Antibody variants against the histidine kinase BarA

The target is the hybrid sensory histidine kinase BarA from Rosistilla, possibly a single domain of it. The site is a helical surface where nonpolar side chains lie beside acidic ones.

Target sequence: MNEEHSLRFANALKRLSGDAELLTAMASIVSDDAPEIVTELETQLQAGDTTAIVAAAHKLKGMCSTFEEGHPVSLLEDVIHSARGGAVDEARITYSRCAPEIHELLQEIANLRDG

Starting antibody Fv: VH: EVQLVESGAEVKKPGSSVKVSCKASGGIFSSFLISWVRQAPGQGLEWMGRILIMFDYTRYAQKFQGRVTITADESTSTAYMELSSLRSEDTAVYYCARLGFYDGQYFMAYWGQGTTVTVSS VL: QSALTQPASVSGSLGQSVTISCTGTSSDIGGYNGVSWYQQHPGKAPNLMIYDSNRASGVSNRFSGSKSGNTASLTISGLQAEDEADYYCSSLLRTAVFVFGGGTKLTVL

Backbone model:
Amino acid sequence: MNEEHSLRFANALKRLSGDAELLTAMASIVSDDAPEIVTELETQLQAGDTTAIVAAAHKLKGMCSTFEEGHPVSLLEDVIHSARGGAVDEARITYSRCAPEIHELLQEIANLRDG
Amino acid sequence: EVQLVESGAEVKKPGSSVKVSCKASGGIFSSFLISWVRQAPGQGLEWMGRILIMFDYTRYAQKFQGRVTITADESTSTAYMELSSLRSEDTAVYYCARLGFYDGQYFMAYWGQGTTVTVSS
Amino acid sequence: QSALTQPASVSGSLGQSVTISCTGTSSDIGGYNGVSWYQQHPGKAPNLMIYDSNRASGVSNRFSGSKSGNTASLTISGLQAEDEADYYCSSLLRTAVFVFGGGTKLTVL
């Protein structure tokens, strides 16, 4: 893990007691699996299947939460809440607010494994 | 030193379920990736699935999708594999293994002793 | 699940060398991740021997692993009686998603 990535994910590394190899291993899993989960979430948001929206968003939030506890990952909780309540249009709006930053976070996580 | 101790042998009837446990020691359990691998009598190793314990994130081999559930209990440092709708061909030794990671490579570094599950009428 | 191809059996004399092959495709051995090798004695759990080209802790330098194209090889030099066992290769289809070869029984003559 390089010096730039140590700064961006300093809190995540601290939560793992400084274990950079573990953080890199987790980054490799997220980077490999997250794109298909994002595709599933976006597909199900378009289809309006609330059960599938909740499942995909929960998986994505879980994968990202080690790396980022706040925005944009925290907005995935709001997507889940809206979908559980049947409010699909609200879930779509919330996701549209965070989607670019989720993609950016996933790229930063992918760059971490190269480090 | 990482150690994995599995539960005892089981005899099951077709159509039932089995839940095998794998108690881990010698590390930070929440950081473990645990795989389950089975071996039918006289046959080779077959990967079933794995869990990243920290986020309860599972992935299963396509053959077992829908019948296998892998879970973990952090309070007891124990991983579980449950296989449902058992058939005679599920008779096998079931191993848990803790994954190692080095330089972008994963491998099954530490293995449990195995749990024999026999499915018969 | 795709299978990796290993010879069913291999034999060698004490003190000689043997090589066990493991052939897959560009989507496993030829692709994303390396190959690992496991030794299994009768009635016992498998034991990690090689991950990519590295030996696991405590494994003799008589064991070495290599890969070319879609084929991985485990080479055992200076064969000893205790090397008689089953050997399995494994590769990754995706991060931490595995496939095994069918296994090779090594007989030491």
């Amino acid at each position: 893990m390089n010096e730039e990535h140590s700064l961006r994910f300093a809190n995540a590394l601290k939560r793992l007691s400084g274990d950079a190899e573990l953080l890199t291993a987790m980054a490799s899993i997220v980077s490999d699996d997250a794109p298909e989960i994002v595709t599933e979430l976006e597909t199900q948001l378009q289809a309006g299947d609330t059960t599938a929206i909740v499942a995909a968003a929960h998986k994505l939030k879980g994968m990202c939460s080690t790396f980022e506890e706040g925005h944009p990952v925290s907005l995935l909780e709001d997507v889940i809440h809206s979908a559980r309540g049947g409010a699909v249009d609200e879930a779509r709006i919330t996701y549209s607010r965070c989607a670019p930053e989720i993609h950016e976070l996933l790229q930063e996580i992918a760059n971490l494994r190269d480090g | 030193e990482v150690q994995l101790v599995e539960s005892g042998a089981e005899v099951k009837k077709p159509g039932s379920s089995v839940k095998v446990s794998c108690k881990a020691s010698g590390g930070i359990f929440s950081s473990f990736l645990i795989s389950w691998v089975r071996q039918a009598p006289g046959q080779g190793l077959e990967w079933m699935g794995r869990i990243l314990i920290m986020f309860d994130y599972t992935r299963y081999a396509q053959k077992f999708q829908g019948r296998v559930t892998i879970t973990a209990d952090e309070s007891t440092s124990t991983a579980y594999m449950e296989l449902s709708s058992l058939r005679s061909e599920d008779t096998a030794v079931y191993y848990c293994a803790r994954l190692g990671f080095y330089d972008g490579q994963y491998f099954m570094a530490y293995w449990g002793q195995g749990t024999t599950v026999t499915v018969s009428s | 699940q795709s299978a990796l191809t290993q010879p069913a059996s291999v034999s060698g004399s004490l003190g000689q060398s043997v090589t066990i092959s493991c052939t897959g495709t560009s989507s496993d051995i030829g692709g994303y991740n390396g190959v690992s090798w496991y030794q299994q004695h009768p009635g016992k759990a498998p034991n990690l021997m090689i991950y990519d080209s590295n030996r696991a802790s405590g494994v003799s330098n008589r064991f070495s692993g290599s890969k070319s194209g879609n084929t991985a090889s485990l080479t055992i030099s200076g064969l000893q009686a205790e090397d008689e066992a089953d050997y399995y290769c494994s590769s990754l289809l995706r991060t931490a998603v595995f496939v095994f070869g069918g296994g090779t029984k090594l007989t030491v003559l």

All structures here are models, and the binding outcomes are computed from them, not measured. Binder residues carry H: for the heavy chain or L: for the light, while target residues have no prefix. Numbering is sequential along each chain.

At the start, CDR-H2 lies against L16, M26 and I29, and CDR-H3 against A25. H:R50, H:R59 and L:R94 form salt bridges with an acidic patch of D32, D33 and E36. Each mutant is made from, and compared with, the running best.

Is predicted binding preserved, improved or reduced following Y to L at position H:57? Improved, and this mutant becomes the running best. The tyrosine lies against I29 and hydrogen-bonds to D33, whereas leucine rests on M63. Elsewhere, H:F55 gains V30, H:M54 loses L16, and L:R94 loses its salt bridges to D33 and E36. Nonpolar contact with M63 may be worth more here than the hydrogen bond.

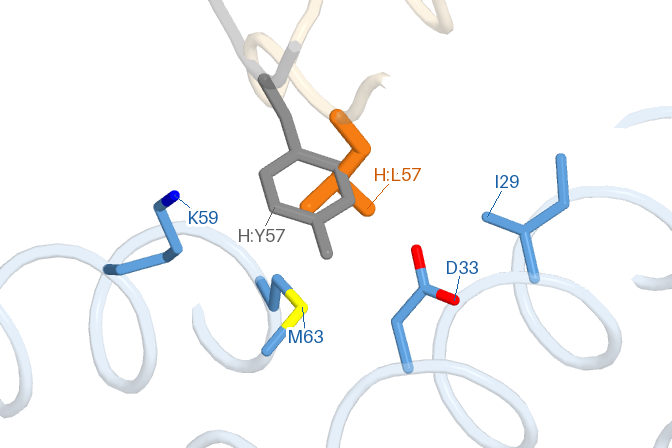
Y to L at H:57 near I29, D33 and M63, with the old side chain gray, the new one orange and target residues blue. In every panel, a dashed line is a polar contact in that particular model; a bond that most other predictions lack is treated as absent in the text.

If we swap T to H at position L:95, does the binder hold on any differently? Yes, it is predicted to lose some hold. Threonine fits against S28, I29 and D32. The histidine mutant cannot be placed reliably, so crowding by its ring is only a possible explanation.

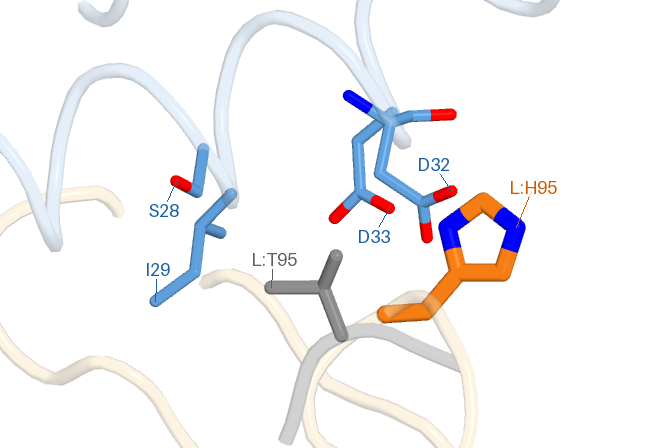
T to H at L:95, overlaid on the earlier pose, near S28, I29 and D32.

Does R to H at position H:50, with M to D at H:54, improve or worsen predicted binding? It worsens it greatly. Beforehand, the arginine only grazes I29 and D33, and the methionine contacts M26. The new arrangement is uncertain. A charge beside nonpolar M26 could be costly, but neither change is tested alone.

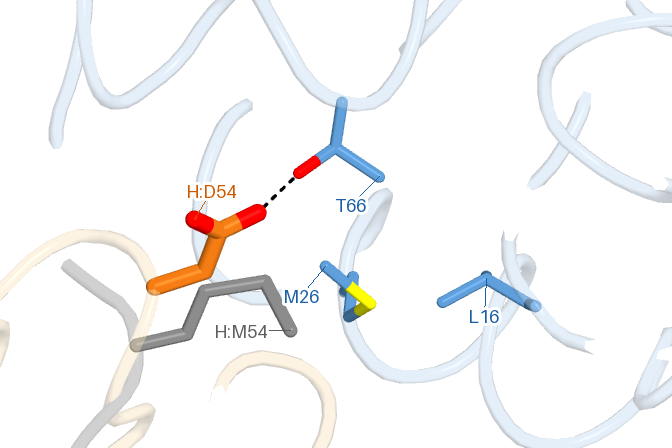
M to D at H:54, near L16, M26 and T66.

Is modelled binding kept, strengthened or weakened by L to Q at position H:57? Weakened. Leucine sits against M63, and a polar amide probably suits that neighbor less well, though the mutant yields no dependable structure to confirm it.

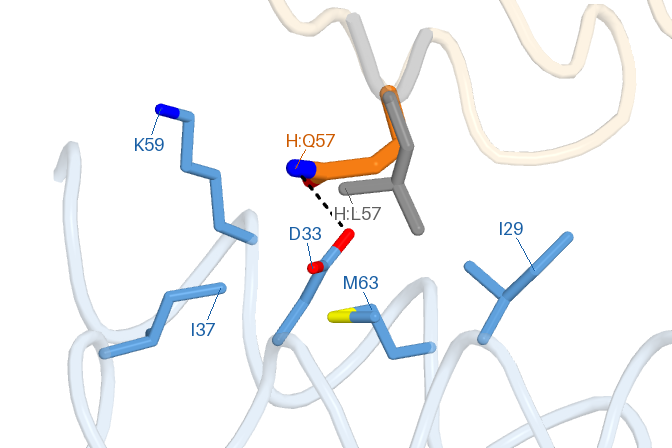
L to Q at H:57, near I29, D33 and M63.

With L to H at position H:33, is the binder expected to grip any differently? Yes, much more weakly. This CDR-H1 leucine meets I29, pairing two aliphatic side chains. Where histidine would sit is unclear, but its polar ring is plausibly a poor partner for isoleucine.

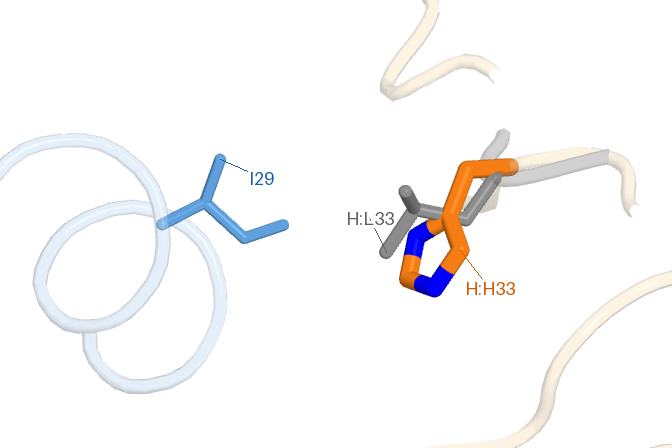
L to H at H:33, overlaid on the earlier pose, beside I29.

Can you tell whether F to L at position H:55, with T to S at L:95, helps or hurts? It helps predicted binding, and both changes carry forward. Phenylalanine contacts V30, G62, M63 and T66, while leucine settles on M26 and M63. Serine keeps threonine's neighbors and hydrogen-bonds to D32 and the backbone of S28. H:M54 also regains L16, and H:Y106 reaches I29. Smaller side chains may let the loops seat better, though the credit belongs to the pair.

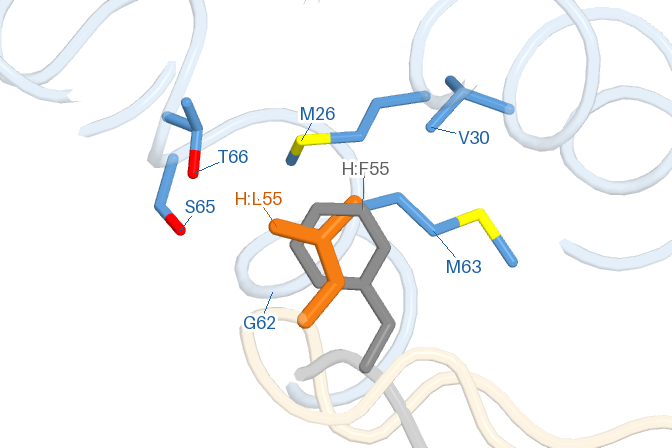
F to L at H:55, near M26, V30, G62, M63 and T66.

Is computed binding preserved, improved or reduced after F to E at position H:101? Sharply reduced. This CDR-H3 ring lies against E21 and A25. Glutamate would remove that broad surface and might repel E21, an inference only, since the mutant's placement is unresolved.

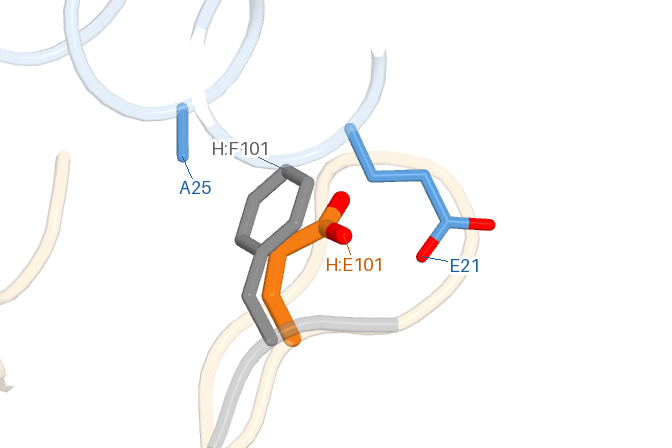
F to E at H:101, near E21 and A25.

If we change A to Y at position L:96, does the predicted hold differ? Yes, it is far weaker. Alanine's methyl group touches I29. No trustworthy arrangement emerges with tyrosine, which may be too large for the space.

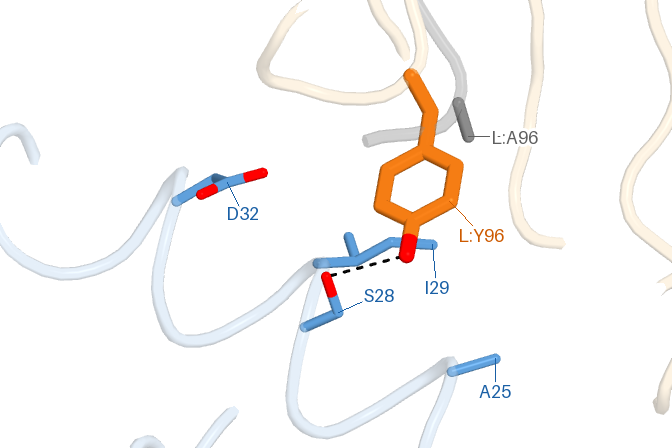
A to Y at L:96, near A25, S28, I29 and D32.

Does R to D at position H:50 make predicted binding better or worse? Much worse. In the running best, this arginine forms a salt bridge with D33. The mutant's contacts are uncertain, but reversing the charge would be expected to turn attraction into repulsion.

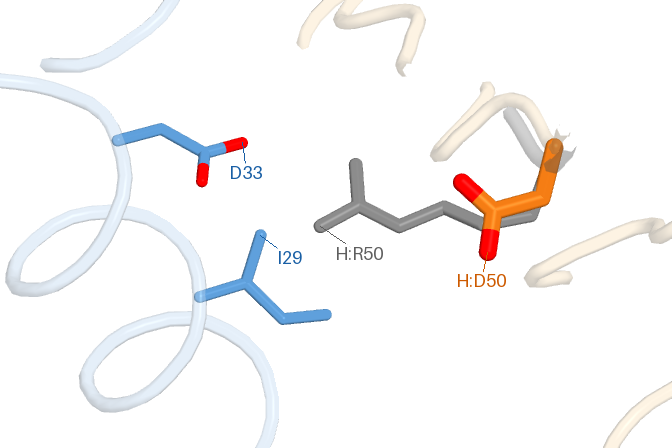
R to D at H:50, overlaid on the earlier pose, near I29 and D33.

Is modelled binding maintained, raised or lowered by M to V at position H:54? Lowered. Methionine spans L16 and M26, while valine reaches only M26. Both side chains are nonpolar, which suggests that length and flexibility matter here too.

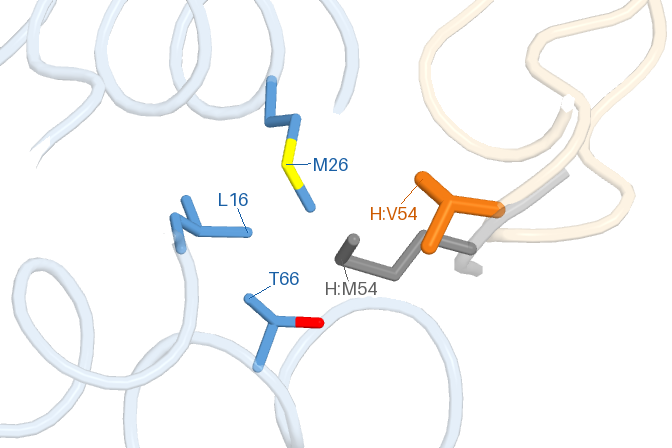
M to V at H:54, near L16, M26 and T66.

If we try L to Q at position H:57 on the present running best, does it hold on differently? Yes, it loses much of its predicted hold. Leucine contacts I29 and M63, whereas glutamine turns to D33 and hydrogen-bonds with it. The binder shifts, and H:Y106 leaves I29. As with tyrosine here, a bond to D33 appears not to make up for the missing M63 contact.

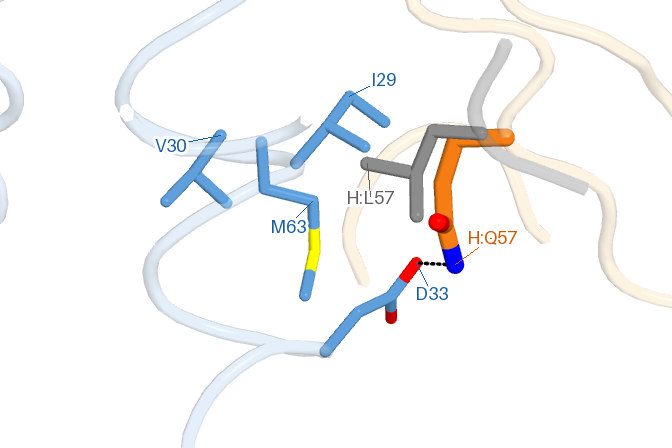
L to Q at H:57, near I29, V30, D33 and M63.

Can you tell whether Y to M at position H:106 improves or worsens predicted binding? It improves it greatly, giving a new running best. Methionine keeps the contacts with A25 and I29 but gives up tyrosine's hydrogen bond to the A25 backbone, and H:F101 now reaches L22. A flexible nonpolar chain may fit this helix better, although the contacts hardly explain so large a gain.

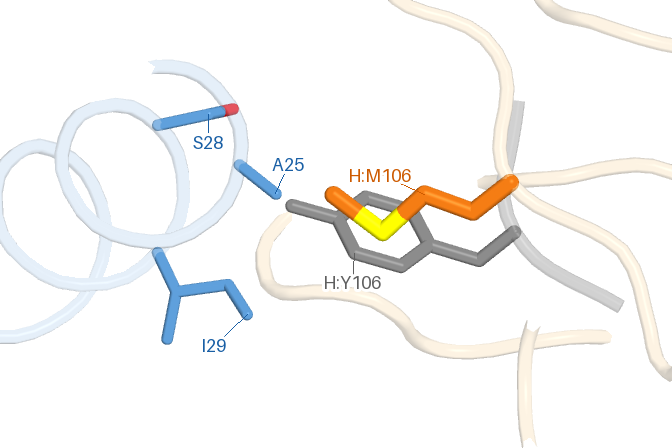
Y to M at H:106, near A25, S28 and I29.

Is predicted binding preserved, improved or reduced following F to V at position H:101 and R to Y at L:94? Greatly reduced. Valine keeps A25 but trades L22 for E21. Tyrosine still touches D32, as L:S95 now does, but lacks arginine's salt bridge to it. Either loss could matter, and removing a positive charge near R113 evidently does not compensate.

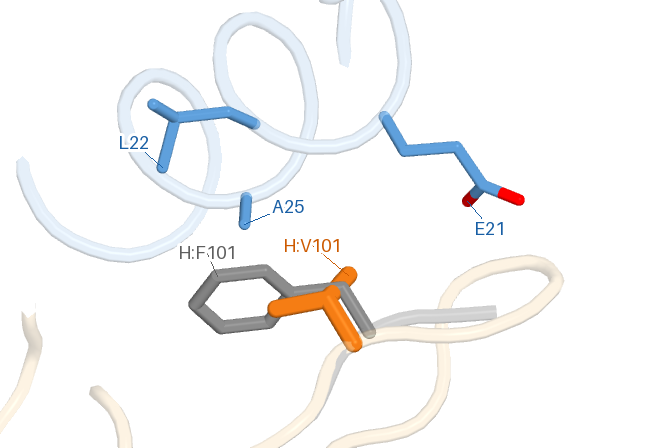
F to V at H:101, near E21, L22 and A25.

If we swap S to I at position H:31 and L to Y at H:55, does the modelled grip change? Yes, it loosens considerably. Isoleucine presses on L22, which serine only skims. Tyrosine keeps leucine's M26 contact, adds G62, M63 and T66, and hydrogen-bonds to T66 and the M63 backbone. H:M54, however, loses L16. The added contacts do not explain the result, though extra bulk at either position may disturb the fit.

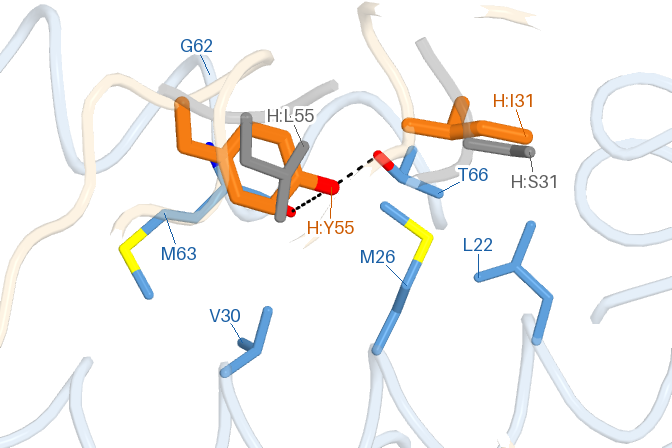
L to Y at H:55 and S to I at H:31, near L22, M26, M63 and T66.

Does L to D at position H:33, with Y to K at H:102, help or harm computed binding? It harms it badly. The leucine rests on I29, while the tyrosine merely brushes E21, and neither replacement can be located with confidence. Given the histidine result at H:33, a charge against I29 is the likelier cause, but this pair does not isolate it.

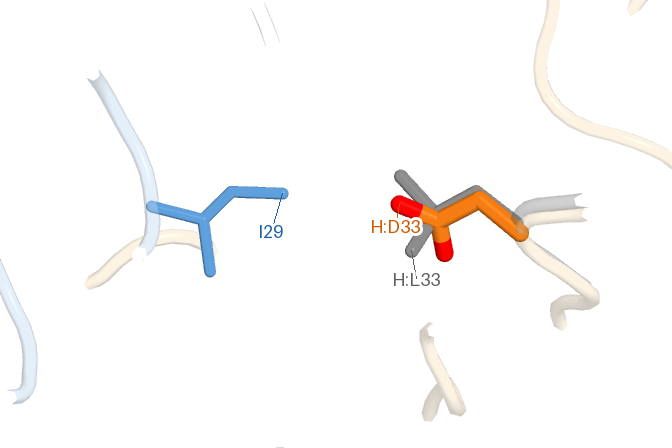
L to D at H:33, overlaid on the earlier pose, beside I29.

Is predicted binding unchanged, stronger or weaker after Y to N at position H:102 and S to K at L:95? Weaker. Asparagine, like tyrosine, hardly meets E21. Lysine keeps the backbone hydrogen bond to D32 and lies against that residue, but loses the bond serine now makes to D33. That loss may be responsible, though either change could contribute.

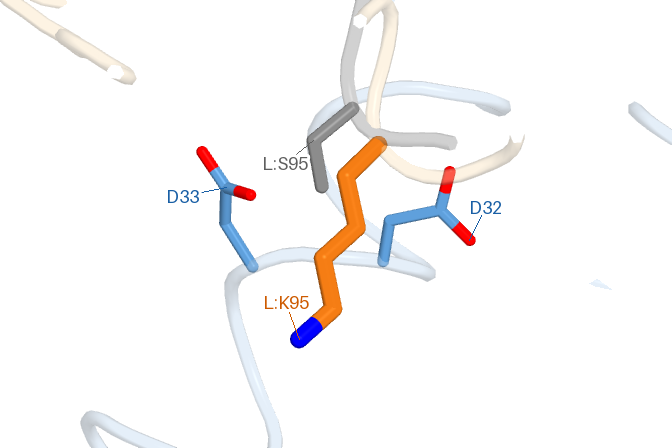
S to K at L:95, near D32 and D33.

The best design overall combines Y to L at H:57, F to L at H:55, T to S at L:95 and Y to M at H:106. It is predicted to bind far better than the start, with a confidently modelled interface.

Its sequence: VH: EVQLVESGAEVKKPGSSVKVSCKASGGIFSSFLISWVRQAPGQGLEWMGRILIMLDLTRYAQKFQGRVTITADESTSTAYMELSSLRSEDTAVYYCARLGFYDGQMFMAYWGQGTTVTVSS VL: QSALTQPASVSGSLGQSVTISCTGTSSDIGGYNGVSWYQQHPGKAPNLMIYDSNRASGVSNRFSGSKSGNTASLTISGLQAEDEADYYCSSLLRSAVFVFGGGTKLTVL

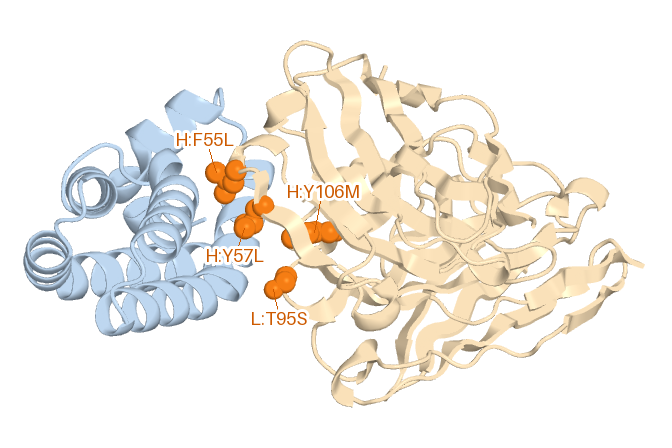
The final complex, with the target pale blue, the binder pale orange and side chains that differ from the start as orange spheres.

What does this target want from a binder? The predictions favor fitted nonpolar side chains over its hydrophobic surface: leucine at H:33 against I29, leucine at H:57 against I29 and M63, and methionine at H:106 across A25 and I29. They also favor a long methionine at H:54, reaching L16 and M26, phenylalanine at H:101 over L22 and A25, and a small alanine at L:96 beside I29.

At the acidic patch, they favor arginine at H:50 facing D33. H:R59 and L:R94 also form salt bridges, though neither is changed alone. Serine at L:95, bonding to D32 and D33, and leucine at H:55, against M26, are favored as a pair.

The predictions argue against polar or charged groups at the nonpolar positions, an acid facing D33, shortening H:54, and bulk at L:95 or L:96. Extra hydrogen bonds are a poor guide here: at both H:57 and H:106, the preferred side chain gives one up.